# Mutating a nanobody against a Bacillaceae YolD-like family protein

Target sequence: MSIMPNEKAMDIQRSMSLAMEYQREISVIYLQNGQILHFIGFIHYWNEETDDIRIINTFGDIIRLKLDEVVILYVLEANSLNINTGHHNL

Starting nanobody, numbered sequentially rather than by an antibody scheme: EVQLVESGGGLVQPGGSLRLSCAASGRTDGVVFMGWFRQAPGQEREFVALIPIEDQSTDYSDSAKGRFTISRDNAKNTVYLQMNSLKPEDTGVYFCAAFIRSPNDRPYWGQGTQVTVSS

In silico complex, binder last:
């Protein structure tokens, strides 16, 4: 049971829950070791007691982060960010 | 490759306003978010505002909420940050960032534009 989480952390947790429930890809911007980084993938693991999060992309790369390192997390719509549709689908 | 060019920084008095612009060029079709970050001397770069390319769902830091507005002009590939009610603690270099869909985890950054709020 979390202790009085701040409003930002609750918004991120809700987005994570939504993405896991509907098996949706996410786009996450995070601050780690003084660097702003970005990753697109699926939430593989989330431990709500430790705030450990693991995300895996389609290449098999895994990032590990803490909830408080997340700057913003966006749940991607199927095909809405597949903007490479500039090449045709044959 | 995405190239970002910021403009609109300057010196203003407390309570003043500035509008920053960030023009994006190059291979922008993979960009999913654009936004603004800022950095004061001796501090880490911190989040200010973010806008997704595909919807109007904007996000702001606590310090920016109610004073700053991020917007975009898709026809010009340009993102704006309207900054009102500026305070001395808003002083810093403001960087435009573009976040892409590819497996690269490094965002593209502009060169930054200085904002100084001082009387």
């Amino acid at each position: 049971m979390s202790i009085m989480p701040n409003e930002k952390a609750m918004d991120i947790q809700r987005s994570m829950s939504l993405a896991m429930e509907y098996q949706r890809e996410i786009s996450v911007i995070y601050l780690q070791n003084g660097q702003i980084l970005h990753f697109i993938g699926f939430i593989h693991y989330w431990n709500e007691e430790t705030d450990d999060i693991r995300i895996i992309n389609t290449f098999g790369d895994i990032i590990r982060l803490k909830l408080d390192e997340v700057v913003i997390l966006y749940v991607l719509e199927a095909n809405s960010l597949n903007i490479n549709t500039g090449h045709h689908n044959l | 490759e995405v190239q970002l060019v910021e403009s609109g920084g300057g010196l203003v008095q407390p309570g003043g306003s500035l509008r920053l612009s960030c023009a994006a060029s190059g291979r922008t079709d993979g960009v999913v978010f654009m936004g603004w970050f800022r950095q004061a001397p001796g501090q880490e770069r911190e989040f200010v505002a973010l806008i997704p390319i595909e919807d109007q769902s904007t996000d702001y830091s606590d310090s920016a909420k109610g004073r700053f507005t991020i917007s975009r002009d898709n026809a010009k590939n340009t993102v704006y940050l309207q900054m009102n009610s500026l305070k001395p603690e808003d002083t810093g270099v403001y960087f435009c960032a573009a976040f892409i869909r590819s497996p690269n985890d490094r965002p593209y950054w502009g060169q930054g534009t200085q904002v100084t709020v001082s009387s």

Every structure and binding outcome here is a computed prediction, with no experiment behind it.

## 1. Binder position 33

What is the predicted binding consequence of threonine in place of Phe33? Improvement. In CDR1, phenylalanine rests against target Ser27, Ile29 and Tyr74. Threonine only grazes the latter two, and the binder repositions, suggesting that less bulk lets it settle better against these strands. This variant becomes the parent sequence, the best so far and the basis for further mutations.

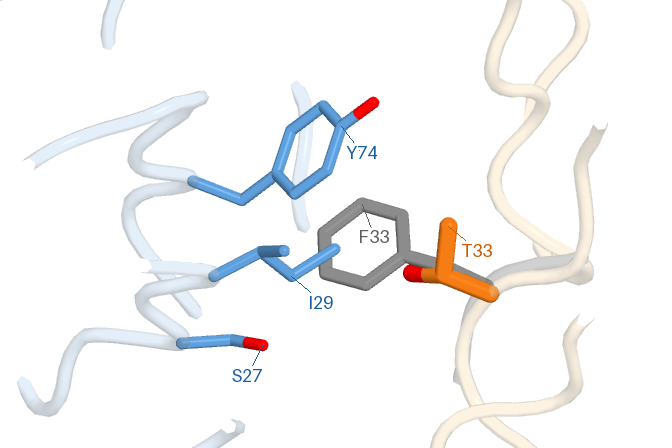
Threonine (new, orange) in place of Phe33 (old, gray), with target Ser27, Ile29 and Tyr74 (blue). Throughout, dashed lines are the polar contacts of just the one model drawn; the text follows the consensus of the predictions, so the two can differ.

## 2. Binder positions 57 and 103

Do tyrosine in place of Ser57 and methionine in place of Pro103 improve or worsen binding? They greatly worsen predicted binding. Position 57, in CDR2, makes no lasting contact either way. In CDR3, Pro103 lies against target Phe59, whereas methionine meets Phe39 and Asp61. Losing proline's rigidity may matter, but neither mutation is isolated.

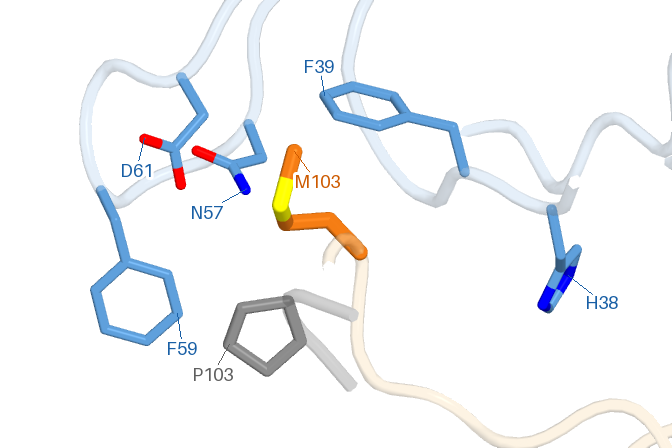
Methionine in place of Pro103, with target Phe39, Phe59 and Asp61.

## 3. Binder position 99

If you tried leucine in place of Phe99, what would you anticipate? The prediction is a decline. This CDR3 ring spans target Ile29, Ile36 and His38, but leucine misses Ile36. The binder shifts, gaining contacts elsewhere while losing the backbone hydrogen bond from its Ile100 to target His38. Leucine seems too small for this patch.

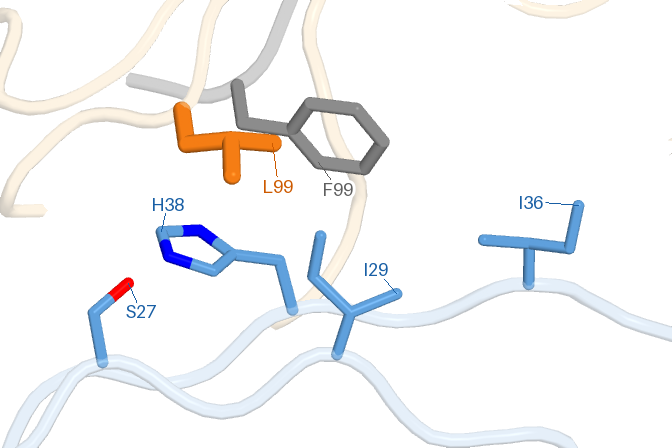
Leucine in place of Phe99, with target Ile29, Ile36 and His38.

## 4. Binder positions 101 and 105

Do alanine in place of Arg101 and phenylalanine in place of Asp105 make the binder stick better? No, modelled binding is far worse. Alanine gives up CDR3's salt bridge to target Glu25 and most of the contact with Ile40. Phenylalanine keeps the backbone bond to target His38 but trades Leu37 for Phe39 and Ile63. Either mutation could be responsible.

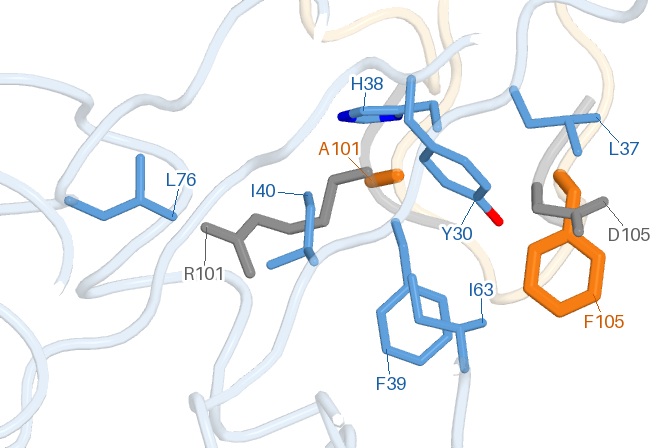
Alanine in place of Arg101 and phenylalanine in place of Asp105, with target His38, Phe39, Ile40 and Ile63.

## 5. Binder position 107

Does phenylalanine in place of Pro107 weaken or strengthen the grip? It sharply weakens the predicted grip. This CDR3 proline sits against target Ile36, and the variant cannot be placed reliably. The compact ring may shape the loop or fit where phenylalanine cannot.

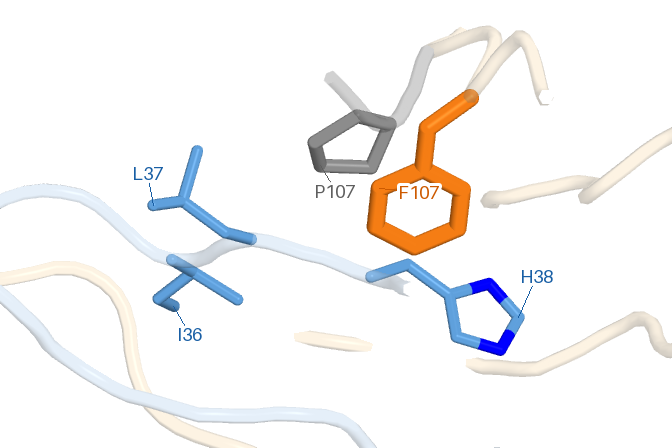
Phenylalanine in place of Pro107, with target Ile36, Leu37 and His38.

## 6. Binder position 99

In brief, what follows from lysine in place of Phe99? A steep decline in predicted binding. Phenylalanine covers target Ile29, Ile36 and His38, while lysine yields no dependable binding arrangement. A flexible, charged chain probably suits this largely hydrophobic patch even less than leucine does.

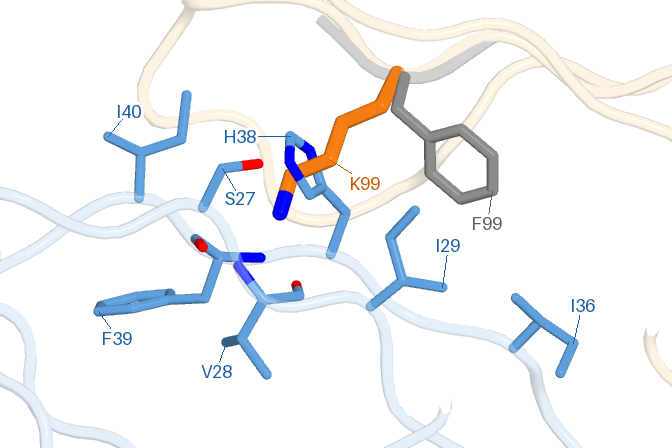
Lysine in place of Phe99, overlaid on the parent's pose, with target Ile29, Ile36 and His38.

## 7. Binder positions 30 and 100

Can you tell whether arginine in place of Gly30 and valine in place of Ile100 improve or worsen binding? They are predicted to improve it. Position 30, in CDR1, has no stable target contact before or after, and valine in CDR3 preserves the backbone bond to target His38. The contacts do not explain the gain. Both mutations enter the parent sequence.

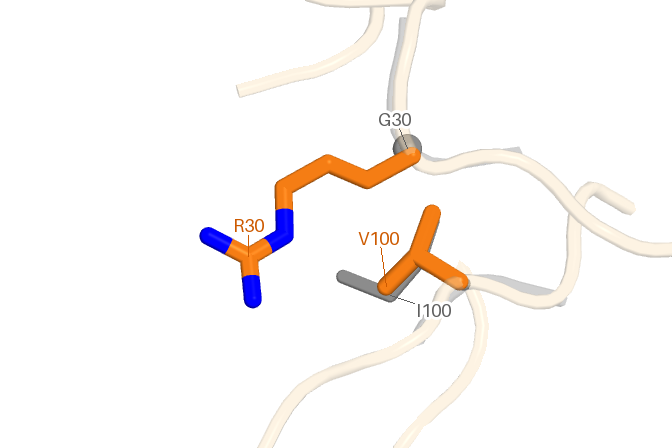
Arginine in place of Gly30 and valine in place of Ile100, with no target residue near enough to draw.

## 8. Binder positions 101 and 105

What would you expect from tyrosine in place of Arg101 with alanine in place of Asp105? Computed binding declines. Tyrosine still touches target Ile40 but replaces the Glu25 salt bridge with a hydrogen bond and packing. The binder moves, and position 105 loses its backbone bond to target His38. Either loss might contribute.

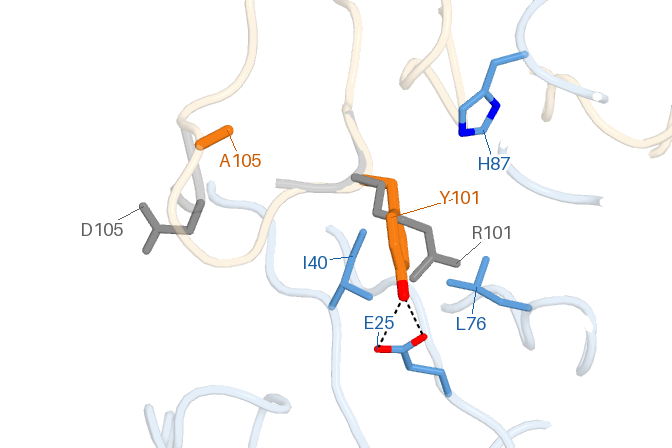
Tyrosine in place of Arg101 and alanine in place of Asp105, with the parent overlaid on the new pose beside target Glu25 and Ile40.

## 9. Binder position 101

Does tyrosine in place of Arg101, alone, make the binder stick better? No, predicted binding worsens. The ring contacts target Ile40 and Ile83 and hydrogen-bonds to Glu25. In this parent sequence, that apparently fails to repay the lost salt bridge.

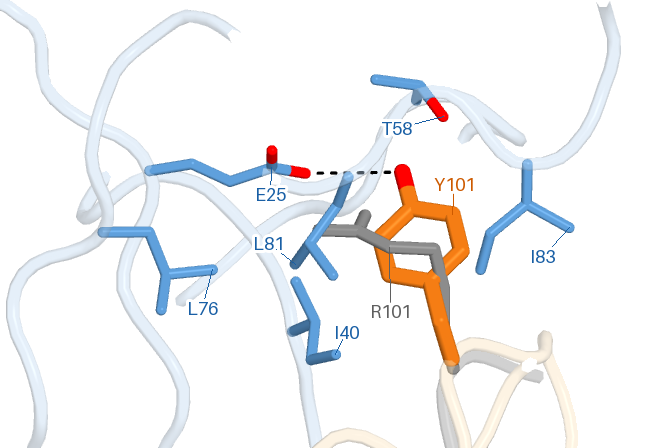
Tyrosine in place of Arg101, with target Glu25, Ile40 and Ile83.

## 10. Binder positions 100 and 101

Would asparagine in place of Val100 and tryptophan in place of Arg101 loosen or tighten the grip? They loosen the modelled grip considerably. Asparagine retains the backbone bond to target His38. Tryptophan lies against target Ile40, Leu76 and Asn82 but forms no bond to Glu25, a plausible cost, although the mutations' effects cannot be separated.

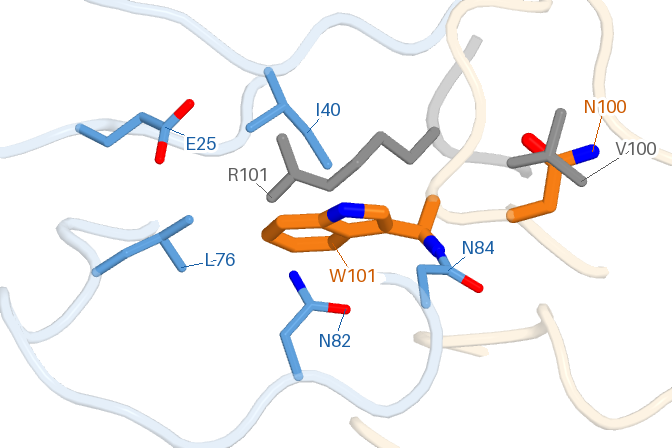
Asparagine in place of Val100 and tryptophan in place of Arg101, with target Glu25, Ile40, Leu76 and Asn82.

## 11. Binder position 52

Which word describes the predicted effect of histidine in place of Pro52? Improvement. Both CDR2 residues lean on target Tyr74, and binder Thr33 now gains packing against target Ile29. A small, polar aromatic ring may fit the tyrosine better. The parent sequence takes up histidine.

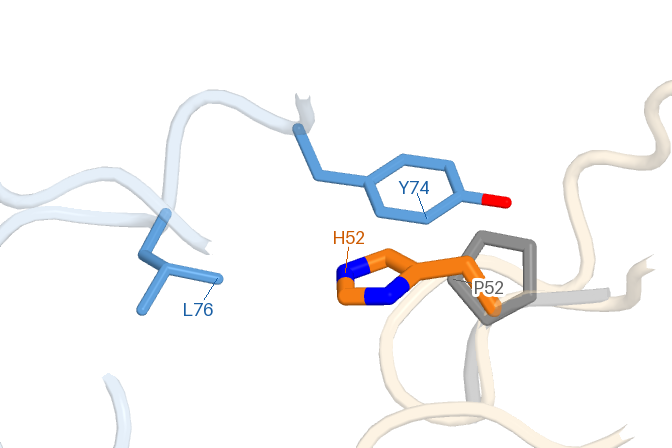
Histidine in place of Pro52, with target Tyr74 and Leu76.

## 12. Binder position 52

Does tyrosine in place of His52 improve or worsen binding? It worsens computed binding. Contact with target Tyr74 persists, but binder Asp59 loses its hydrogen bond to that residue, and binder Thr33 its packing against target Ile29. Despite new hydrogen bonds from binder Glu54, the larger ring seems to unsettle its neighbours.

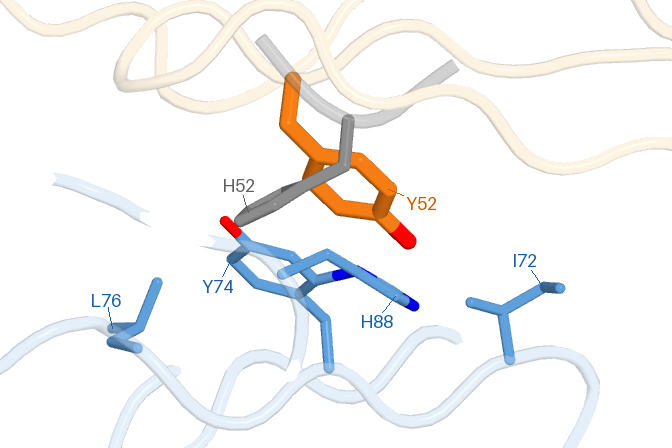
Tyrosine in place of His52, with target Ile72, Tyr74 and Leu76.

## 13. Binder position 33

Suppose you put asparagine in place of Thr33: what happens? Essentially no change in predicted binding. Packing against target Ile29 and Tyr74 gives way to a hydrogen bond with Ser27, while binder Glu54 replaces Asp59 in bonding to target Tyr74. The exchanges appear to balance, and threonine stays.

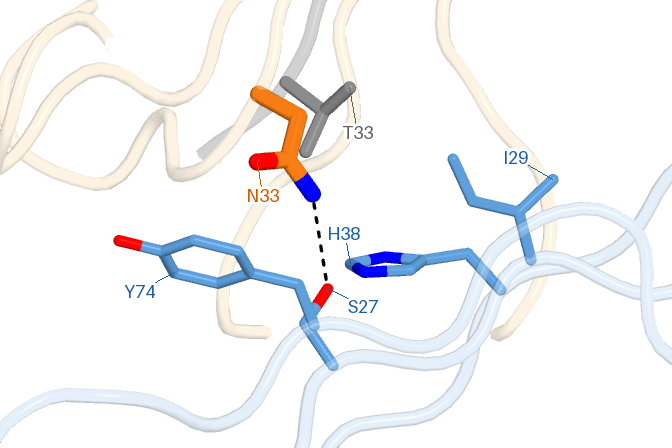
Asparagine in place of Thr33, with target Ser27, Ile29 and Tyr74.

## 14. Binder positions 32 and 101

In your view, do isoleucine in place of Val32 and tyrosine in place of Arg101 help the binder stick? Yes, predicted binding improves. In CDR1, valine brushes target Ser27 and Ile40, and isoleucine also grazes His38 and Leu76. Arg101 in this parent touches target Ile40 and Ile83 but lacks its earlier salt bridge. Tyrosine hydrogen-bonds to target Glu25 and nestles against it, Ile40 and Leu76, although binder Val100 loses its backbone bond to target His38.

Tyrosine may benefit from Ile32, or from having no salt bridge to displace, so neither mutation earns sole credit. Both join the parent sequence.

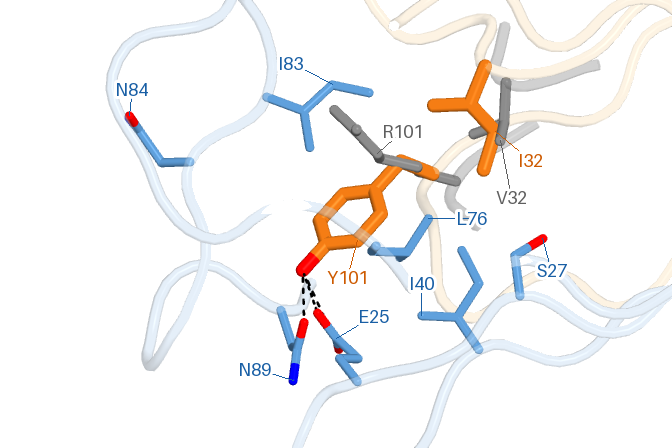
Isoleucine in place of Val32 and tyrosine in place of Arg101, with target Glu25, Ser27, Ile40 and Leu76.

## 15. Binder position 54

Would you say tyrosine in place of Glu54 weakens or strengthens the grip? Neither, as the predicted grip is about the same. This CDR2 glutamate hydrogen-bonds to the backbone of target Glu77 but brings two negative charges together. Tyrosine touches target Ser80 instead, and losing both bond and repulsion may even out. Glutamate stays.

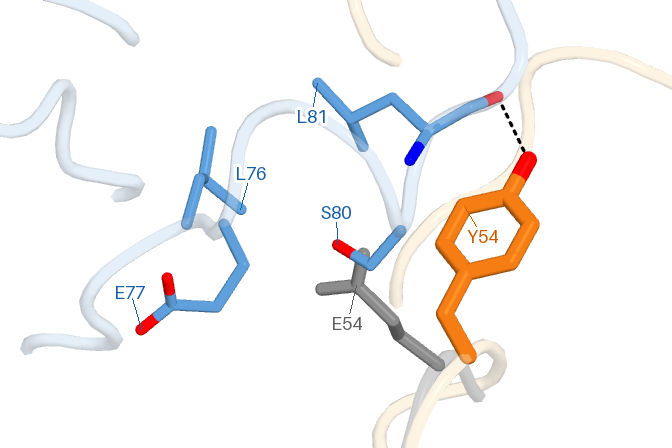
Tyrosine in place of Glu54, with target Glu77 and Ser80.

## 16. Binder position 105

What effect on binding is predicted for asparagine in place of Asp105? None. Both make the same backbone-to-backbone hydrogen bond with target His38, suggesting that the charge matters little. Aspartate stays.

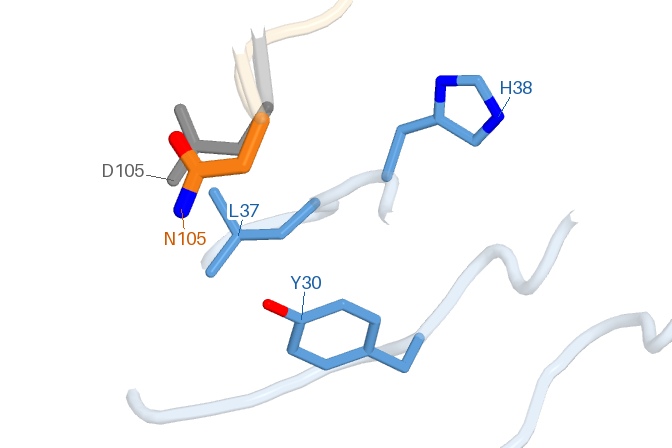
Asparagine in place of Asp105, with target Tyr30, Leu37 and His38.

## What this target wants from a binder

The best design is variant 14, carrying Arg30, Ile32, Thr33, His52, Val100 and Tyr101. Its interface is confidently modelled, and its predicted binding is far better than the starting nanobody's.

Final sequence: EVQLVESGGGLVQPGGSLRLSCAASGRTDRVITMGWFRQAPGQEREFVALIHIEDQSTDYSDSAKGRFTISRDNAKNTVYLQMNSLKPEDTGVYFCAAFVYSPNDRPYWGQGTQVTVSS

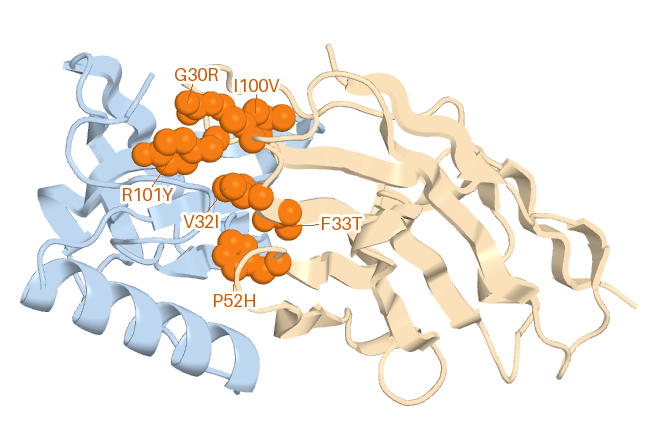
The final complex, with the target pale blue, the binder pale orange and the mutated side chains as orange spheres.

The predictions favor hydrophobic cover for the target's strands. Binder Phe99, Pro107 and framework Phe37 and Trp109 gather around target Ile36, while binder Phe47 meets target Val71 and binder Leu50 meets target Ile29 and Ile72. Near target Tyr74, they favor a small residue at binder position 33 and histidine at 52.

Position 105 bonds to target His38 through its backbone and accepts aspartate or asparagine. Position 101 appears to need both bulk for target Ile40 and a hydrogen-bond donor for Glu25, with the choice of arginine or tyrosine depending on context.

The predictions discourage leucine or lysine at 99, phenylalanine at 107 and tyrosine at 52. Methionine at 103 and alanine or tryptophan at 101 also look risky, though that evidence comes only from paired mutations.